User: The target is a DUF982 domain-containing protein from an unclassified Tianweitania.

Target sequence: MITTDAFYIPVPLPTGPDTKRDIRTLSEMHEFLSGWPCVRVSPSYEAARRTCSAARAGRLSVEQARRALLTFAQSADFLGYKHPAMPRTGQQ

Starting antibody Fv, numbered sequentially along each chain: VH: QVHLVQSGSELKKPGASVKVSCKASGYTPNVLNIKWVRQAPGQGLEWMGWIIVVIGAPAYAQGFTGRFVFSLDTSVDTAFLEISSLKTEDTGIYYCATLPADTGSGTVTWGSTRNVWGRGTLVTVSS VL: QSVLTQPPSASGTPGQSVNISCSGSSSNMVFRYIYWYQQLPGTAPKLLIYRDDERASGVPDRFSGSKSDTSASLAISGLRSEDEADYYCATRDFALDQILFGGGTKLTVL

This is the structural model for those sequences.
């Protein structure tokens, strides 16, 4: 579906030990954040989760959610844990 | 191309307030997620916290949840640090910093090697 | 109590090498990257080394970083008088979105 939930510029995030994936839509963002370990919740994570939910409901723009994901990624510094020191990429 | 321009030195008496500004120039996504770092005279760097632009809310480090207030005015791309009820131990240099994301060619490139710092604002609190 | 411990000072002579250590508990070091910052007198800090051993853009290759389970080291070879500065290691506390700095090491070039 070509939808209003698409990001203007994808956000590249790690999805496994040696792979990165562009997150391109609100749906992909929601899926990624839902898999994030709950023991690693931070202020930037909560901002990303809440803005994604609001954007999916039409209360915020897609671009606002994309910037929240970018903020979380920068704050989390996805290279700040060594391989495989990333939080377990599976469900917690 | 991103620069952070901080306001000039301040001389204050105990009990007063001060508001330090940090103006960003140059466009990149997330440039206004400004981090604040304190350095007392002859001391090391101390993380104070940051402001999360998308929700307009600060996140303060332990020890900075009282007299310290971060704020943002997006109409002029400026972040502020306000310190109330100043004490002599608040004397020091206050730095703002950011990590801009590069969006050239329609992709995001993580610029973890491109921290941008302001030159610092000296706040002196003395009787 | 600081998560990262650095010696308060270090010294060397021009042309020689110096190492600045940064130690922490195994739980803080094994799964986290260490970053190094240089602060020249009267200036803002500058990132030198990110993710344990990668030089930031424009940093000469005489600066290098390394890390083990409980410590990290910044090595400066071919020491020059302009290397006289304060050096900080740092890591990240993800739970609070915080950067945790070491206490800093004042390097004197004699």
């Amino acid at each position: 579906m070509i939808t209003t939930d698409a990001f203007y510029i994808p956000v590249p995030l790690p999805t496994g030990p040696d792979t990165k994936r562009d997150i391109r839509t609100l749906s992909e963002m929601h899926e990624f954040l839902s898999g994030w370990p709950c023991v690693r919740v931070s202020p930037s994570y909560e901002a990303a989760r809440r803005t994604c939910s609001a954007a999916r409901a039409g209360r915020l723009s897609v671009e606002q959610a994309r910037r929240a994901l970018l903020t979380f990624a920068q704050s989390a510094d996805f290279l700040g844990y060594k391989h495989p020191a990333m939080p377990r990429t599976g469900q917690q | 191309q991103v620069h952070l321009v901080q306001s000039g030195s301040e001389l204050k008496k105990p009990g007063a307030s001060v508001k330090v500004s940090c103006k960003a120039s140059g466009y990149t996504p997330n440039v206004l997620n400004i981090k604040w770092v304190r350095q007392a005279p002859g001391q090391g760097l101390e993380w104070m916290g940051w402001i999360i632009v998308v929700i307009g809310a600060p996140a303060y480090a332990q020890g900075f949840t009282g007299r310290f207030v971060f704020s943002l005015d997006t109409s002029v791309d400026t972040a502020f640090l306000e310190i109330s009820s100043l004490k002599t131990e608040d004397t020091g240099i206050y730095y703002c910093a950011t990590l801009p994301a590069d969006t050239g060619s329609g992709t995001v490139t993580w610029g973890s090697t491109r921290n941008v710092w302001g030159r610092g604002t000296l706040v002196t609190v003395s009787s | 109590q600081s998560v990262l411990t650095q010696p308060p000072s270090a010294s060397g002579t021009p042309g020689q090498s110096v190492n600045i250590s940064c130690s922490g508990s195994s739980s803080n070091m094994v799964f986290r990257y260490i970053y190094w910052y240089q602060q020249l007198p009267g200036t803002a800090p500058k990132l030198l080394i990110y993710r344990d051993d990668e030089r930031a853009s424009g940093v000469p290759d005489r600066f290098s970083g390394s890390k083990s389970d409980t410590s990290a080291s910044l090595a400066i070879s071919g020491l020059r008088s302009e290397d006289e500065a304060d050096y900080y290691c740092a890591t990240r506390d993800f739970a609070l979105d915080q950067i945790l700095f070491g206490g800093g090491t004042k390097l004197t070039v004699l």

Reply: All structures and binding outcomes here are computed, and none has been tested by experiment.

User: What does light Y35->I + light R51->Y + light D97->L do? Y35 hydrogen-bonds to target D77, R51 rests on target L79, and D97 hydrogen-bonds to target S42, S44 and S75 while touching P43.

Reply: Predicted affinity is much lower, and the antibody cannot be placed reliably. Isoleucine and leucine side chains cannot form hydrogen bonds, a plausible cause, though the mutations are not separated.

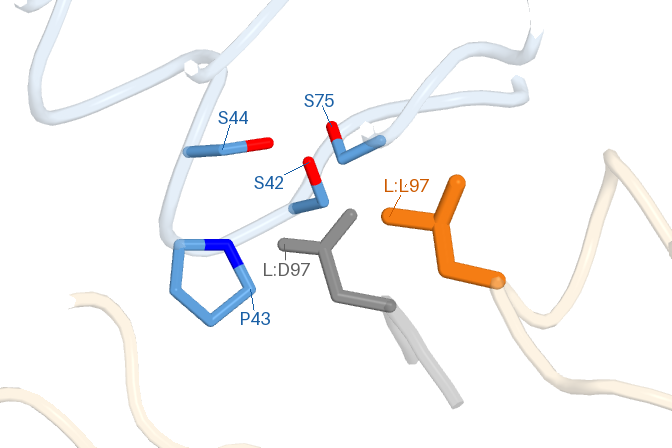
Light D97->L beside target S42, P43, S44 and S75, with the old side chain gray, the new one orange and target residues blue. Each close-up shows one of several predicted models, with close polar atoms joined by dashes; the text counts only contacts that most of the models share.

User: And heavy G106->V + light F31->V + light A95->T? The old residues only graze the target: G106 at I9 and P10, F31 at K82, and A95 at V41, S42 and P43.

Reply: This mutant is predicted to bind far more weakly, with no dependable binding mode. Such faint contacts don't explain the loss.

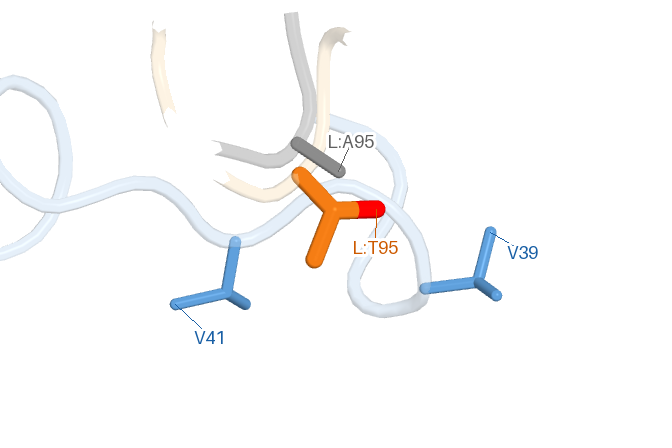
Light A95->T near target V39 and V41.

User: What about light Y33->H + light F94->D? Y33 lies against target G80, Y81 and K82, and F94 against target A76.

Reply: The pair is predicted to destabilize the complex severely, leaving its geometry uncertain. Trading large aromatics for smaller, more polar residues may remove needed packing.

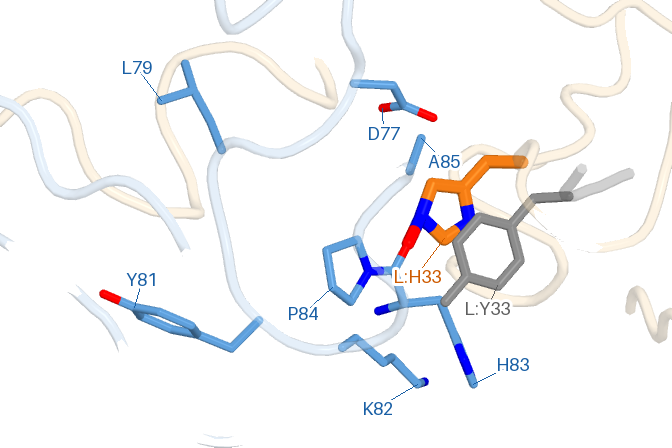
Light Y33->H with target D77, L79 and Y81 through A85.

User: Heavy L99 hydrogen-bonds to target Q74 through its backbone. What happens with heavy L99->S?

Reply: Predicted affinity is higher, and this mutant becomes the parent. Serine keeps that bond. Elsewhere, heavy T103 gains a backbone hydrogen bond to target R66 and contact with L70, and light F31 settles against target K82. The smaller side chain may let CDR-H3 seat better.

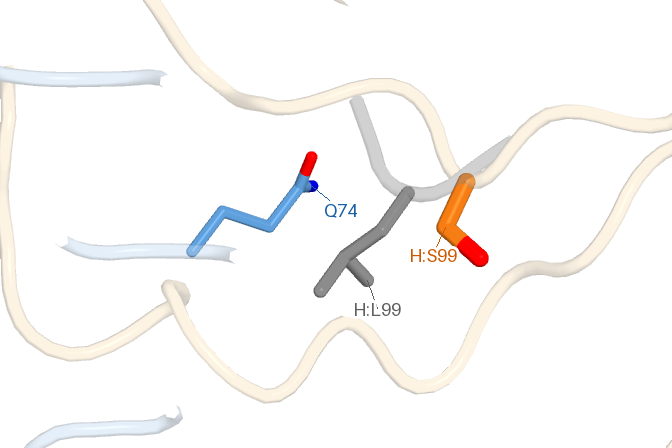
Heavy L99->S beside target Q74.

User: How does heavy L32->D + heavy V54->A + light A95->H fare? L32 touches target L70, V54 covers target Q64, R67 and A68, and A95 brushes target V41 and S42.

Reply: It is predicted to bind much more weakly than the parent. Heavy D32 forms a salt bridge with target R67 but leaves L70, heavy A54 reaches only A68, and light H95 stays peripheral. Heavy T103 also loses its hold. The salt bridge apparently cannot repay the lost packing.

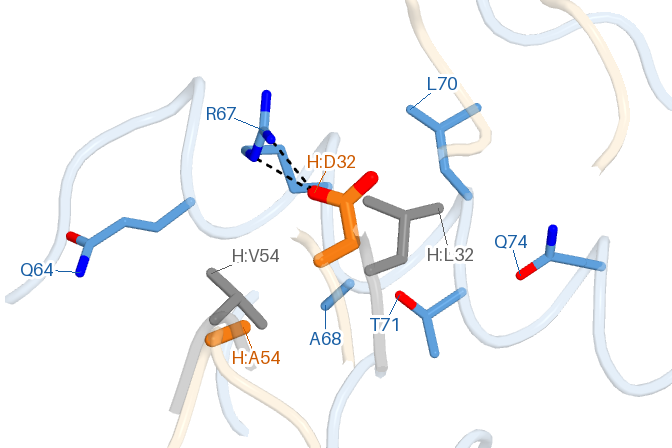
Heavy L32->D and heavy V54->A with target Q64, R67, A68, L70, T71 and Q74.

User: Consider heavy T103->F + light Y33->M + light R51->V. In the parent, T103 meets target R66 and L70, Y33 touches target G80 and hydrogen-bonds to R88, and R51 pairs with target D77 and touches L79.

Reply: Predicted affinity is lower. Heavy F103 only skims target I9 and R66, light M33 touches target D77 and R88 without the hydrogen bond, and light V51 hardly reaches target H83. Losing polar contacts in several places probably adds up.

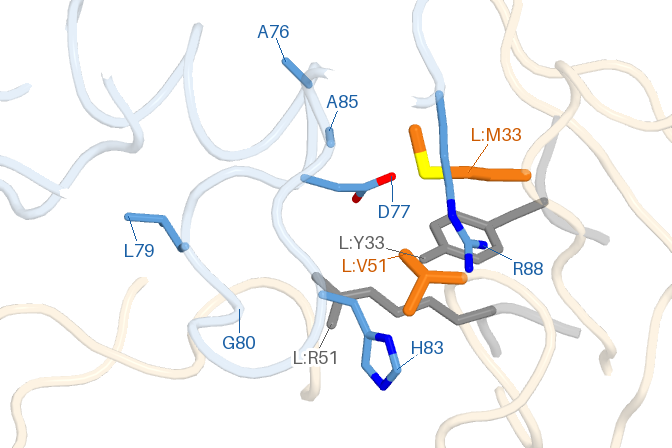
Light Y33->M and light R51->V with target A76, D77, L79, G80, H83, A85 and R88.

User: What about light R51->Y alone, given that arginine's salt bridge to target D77 and contact with L79?

Reply: Predicted affinity is essentially unchanged, and the parent stays. The tyrosine lies against target D77 and G80, while light R92 takes over the salt bridge, which may compensate. This suggests the first mutant's loss involved its other mutations.

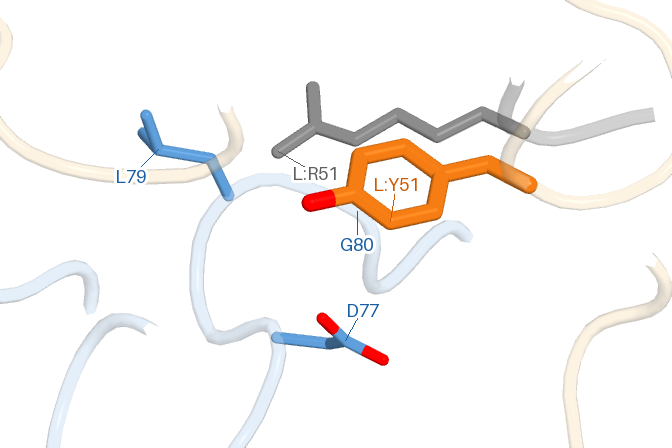
Light R51->Y with target D77, L79 and G80.

User: And heavy S99->L + heavy S105->P + heavy T107->K? S99 has its backbone bond to target Q74, S105 grazes target I9, and T107 makes no lasting contact.

Reply: Together they are predicted to destabilize the complex greatly. The antibody shifts, heavy L99 scarcely meets target Q74, and neither heavy P105 nor K107 engages. CDR-H1 loses its grip on target R67 and L70. Restoring leucine may undo the earlier gain, and proline may distort the loop.

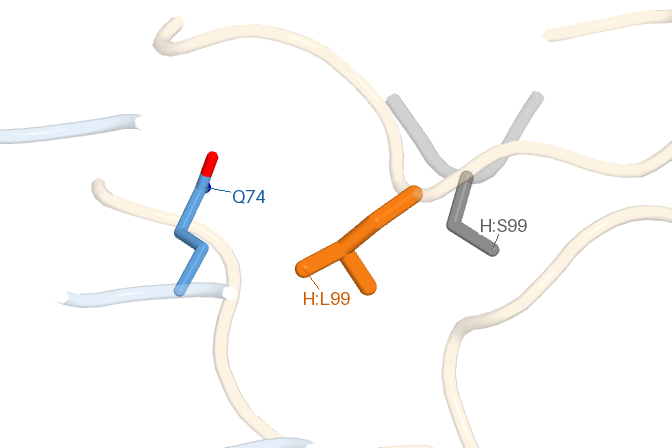
Heavy S99->L next to target Q74.

User: In CDR-H2, what comes of heavy I52->S + heavy V54->N + heavy I55->W? I52 sits on target S44 and T71, V54 on target Q64, R67 and A68, and I55 on target A47.

Reply: Binding is predicted to be far weaker, and no trustworthy arrangement emerges. These aliphatic residues fit against the target's helices, where polar or oversized replacements probably fit poorly.

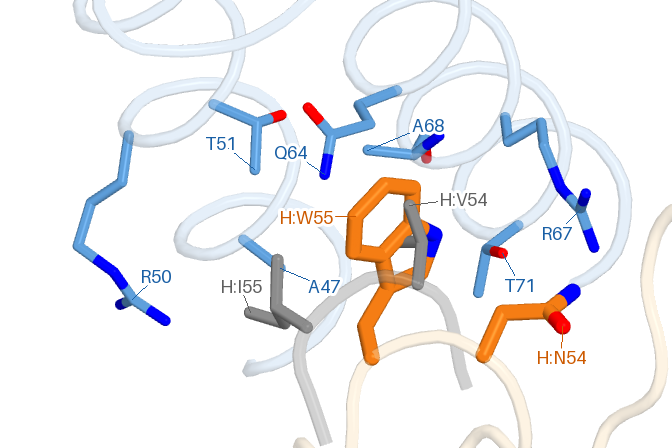
Heavy I55->W and heavy V54->N with target A47, R50, T51, Q64, R67, A68 and T71.

User: What does heavy I52->T do by itself, at that contact with target S44 and T71?

Reply: Predicted affinity falls steeply, again without a reliable placement. Threonine is branched like isoleucine but shorter and polar, so the site seems to need nonpolar bulk, even though those target residues carry hydroxyls.

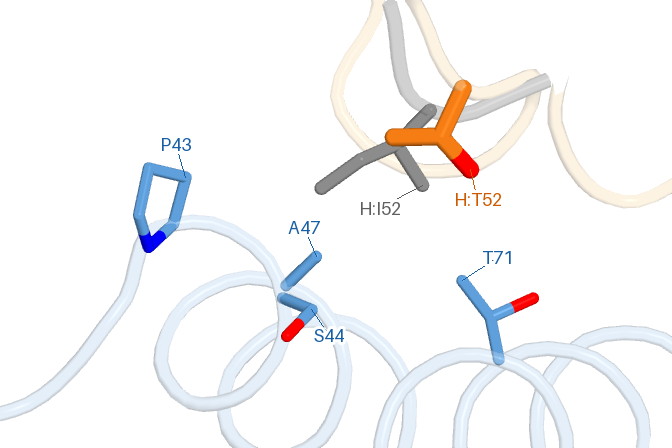
Heavy I52->T among target P43, S44, A47 and T71.

User: And heavy V54->G, where the valine covers target Q64, R67 and A68?

Reply: The mutant is predicted to bind much more weakly. Glycine makes a backbone hydrogen bond to target Q64, but the antibody moves and heavy T103 lets go of target R66 and L70. Valine's side chain likely braces the binding orientation.

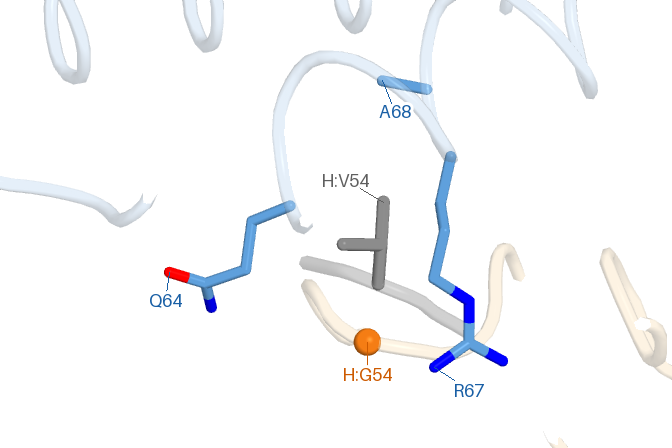
Heavy V54->G with target Q64, R67 and A68.

User: How about heavy T103->E + heavy S112->R + light F31->R? T103 has a backbone bond to target R66 and touches L70, S112 has no stable contact, and F31 leans on target K82.

Reply: This combination is predicted to stabilize the complex and becomes the parent. Heavy E103 forms a salt bridge with target R66 and touches I9. Heavy R112 makes no steady contact, and light R31 sits near target R88, a like charge. The salt bridge is the likeliest source of the gain, though no mutant isolates it.

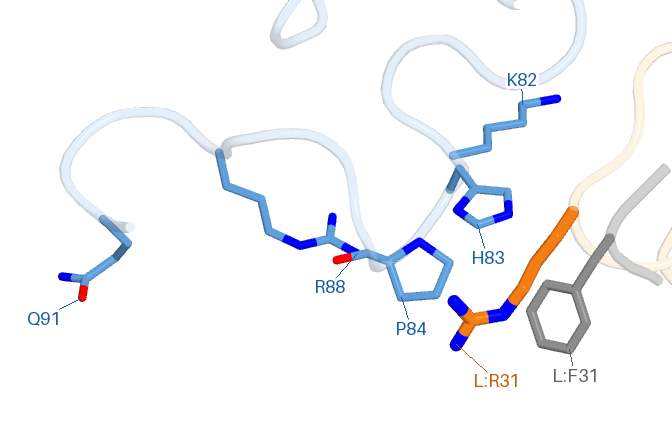
Light F31->R with target K82, H83, P84, R88 and Q91.

User: Light D97 still hydrogen-bonds to target S42, S44 and S75 and touches P43. What does light D97->G give?

Reply: Predicted affinity is far lower. Glycine holds nothing, the antibody shifts, and CDR-H1 loses contacts with target R67 and L70 despite making others. The carboxylate, accepting bonds from serine hydroxyls and the S44 backbone, appears to anchor the whole interface.

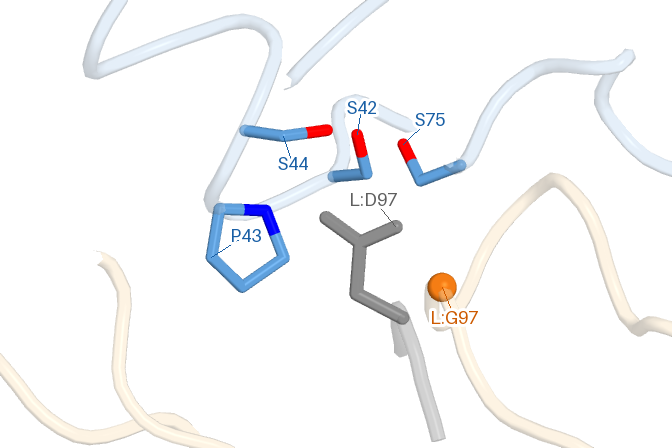
Light D97->G with target S42, P43, S44 and S75.

User: What about heavy V108->Y + light R92->Y + light D97->S? V108 rests on target P12 and L70, R92 on target S75, and D97 in the serine cluster.

Reply: A large drop in affinity is predicted. In a shifted complex, heavy Y108 meets target P14, light Y92 meets target L79, and light S97 has no lasting partner. Losing the aspartate could be enough, so the tyrosines cannot be judged separately.

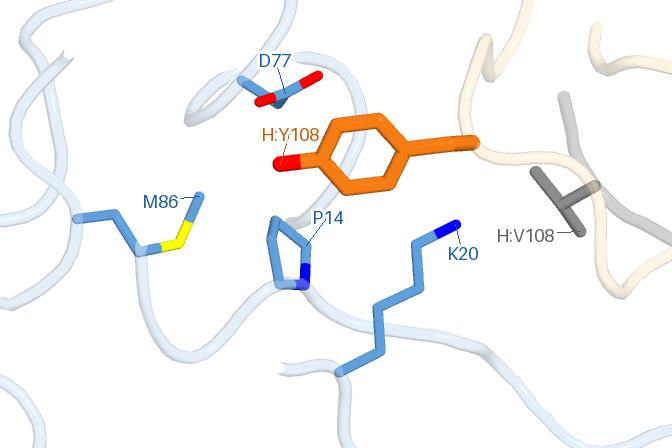
Heavy V108->Y with target P14, K20, D77 and M86, the old binder overlaid on the new pose.

User: Heavy I55 touches target A47. How does heavy I55->T compare?

Reply: It is predicted to bind about as tightly as the parent, which is retained. Threonine only brushes target A47 and T51, so this contact seems to matter much less than that of heavy I52.

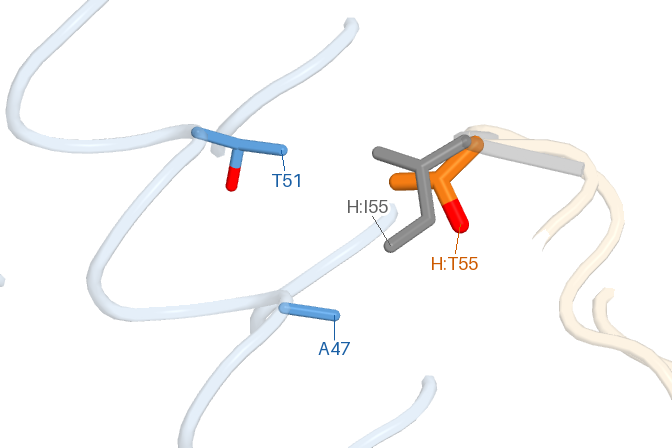
Heavy I55->T near target A47 and T51.

User: And light D97->N, at the hydrogen bonds to target S42, S44 and S75?

Reply: Predicted affinity is lower, though less drastically than with glycine. Asparagine keeps no steady target contact despite its similar shape. The site probably needs the charge and both acceptor oxygens of the carboxylate.

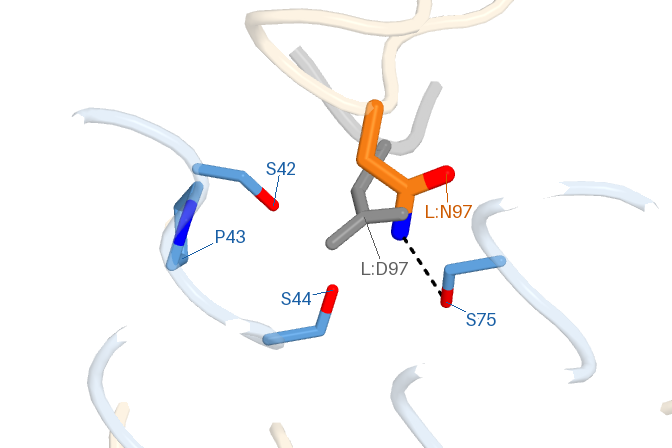
Light D97->N beside target S42, P43, S44 and S75.

User: What follows from heavy A101->I + heavy W110->F? A101 has no stable contact, while W110 lies on target P12, A73 and Q74 and hydrogen-bonds to the P12 backbone.

Reply: The mutant is predicted to bind more tightly and becomes the parent. Heavy F110 gives up that bond but keeps the packing, adds target L70 and D77, and bonds to Q74 through its backbone. Heavy I101 grazes target L70 and Q74. New salt bridges join heavy E103 to target R67 and heavy R112 to target D77. CDR-H3 may nestle better, through either mutation or both.

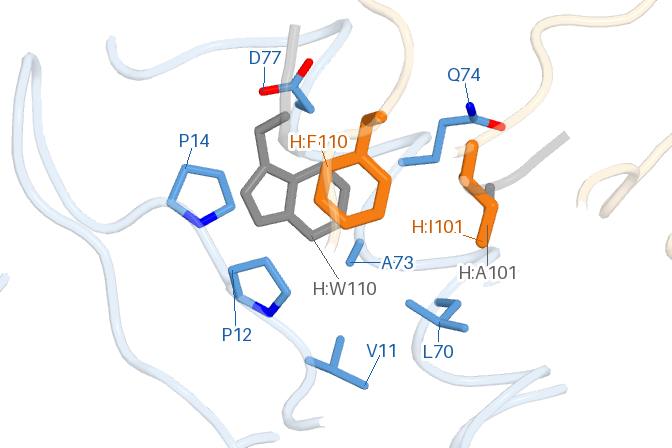
Heavy W110->F and heavy A101->I with target V11, P12, P14, L70, A73, Q74 and D77.

User: And light R92->Q + light A95->N? R92 now lies against target F78, and A95 brushes target V41 and S42.

Reply: Predicted affinity hardly moves, so the parent stands. Light Q92 hydrogen-bonds to the target S75 backbone, perhaps offsetting the lost F78 contact, and light N95 remains at the rim.

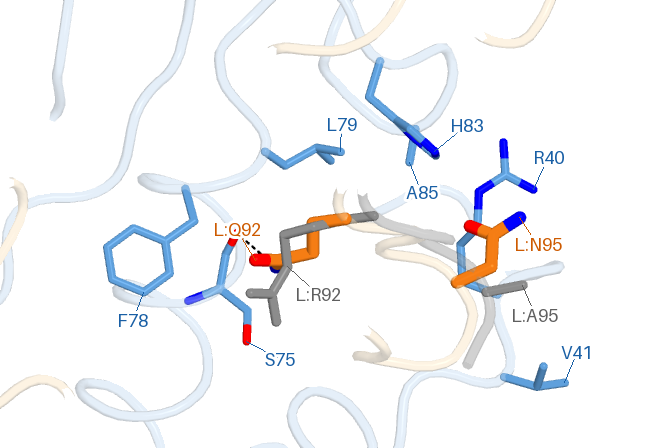
Light A95->N and light R92->Q with target R40, V41, S75, F78, L79, H83 and A85.

User: Which design is best overall?

Reply: The one carrying heavy L99->S + heavy A101->I + heavy T103->E + heavy W110->F + heavy S112->R + light F31->R. Its interface is confidently modelled, and its predicted affinity is much higher than the start's.

Its sequence: VH: QVHLVQSGSELKKPGASVKVSCKASGYTPNVLNIKWVRQAPGQGLEWMGWIIVVIGAPAYAQGFTGRFVFSLDTSVDTAFLEISSLKTEDTGIYYCATSPIDEGSGTVTFGRTRNVWGRGTLVTVSS VL: QSVLTQPPSASGTPGQSVNISCSGSSSNMVRRYIYWYQQLPGTAPKLLIYRDDERASGVPDRFSGSKSDTSASLAISGLRSEDEADYYCATRDFALDQILFGGGTKLTVL

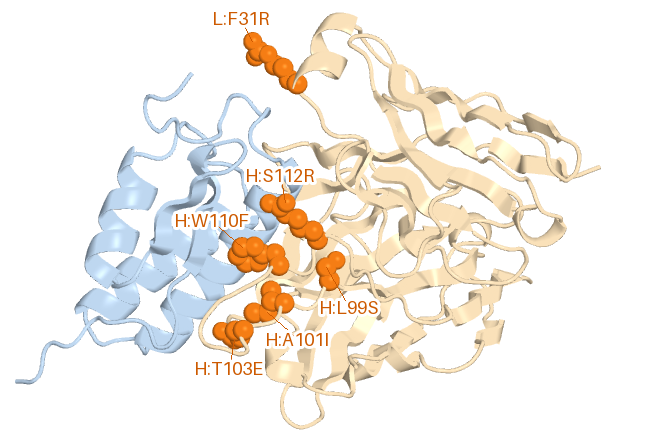
The whole final complex, with the target pale blue, the binder pale orange and side chains that differ from the start as orange spheres.

User: What does this target want from a binder?

Reply: The predictions favor an aspartate at light 97 for target S42, S44 and S75, and branched nonpolar residues against the helices: heavy I52 on target P43, S44 and T71, and heavy V54 on target Q64, R67 and A68. In CDR-H3 they favor a small serine at heavy 99. On the evidence of combined mutations, they also favor heavy F110 and V108 over target P12 and L70, heavy E103 facing target R66 and R67, and heavy R112 facing target D77. Aromatics at light 33 and 94, beside the target stretch around L79, seem worth keeping, though neither is changed alone.

Heavy 55 tolerates threonine, light 51 tyrosine, and light 92 and 95 a glutamine and asparagine together. The predictions argue against removing the light D97 carboxylate, shrinking heavy I52 or V54 or making them polar, and giving up close packing for a single new polar contact.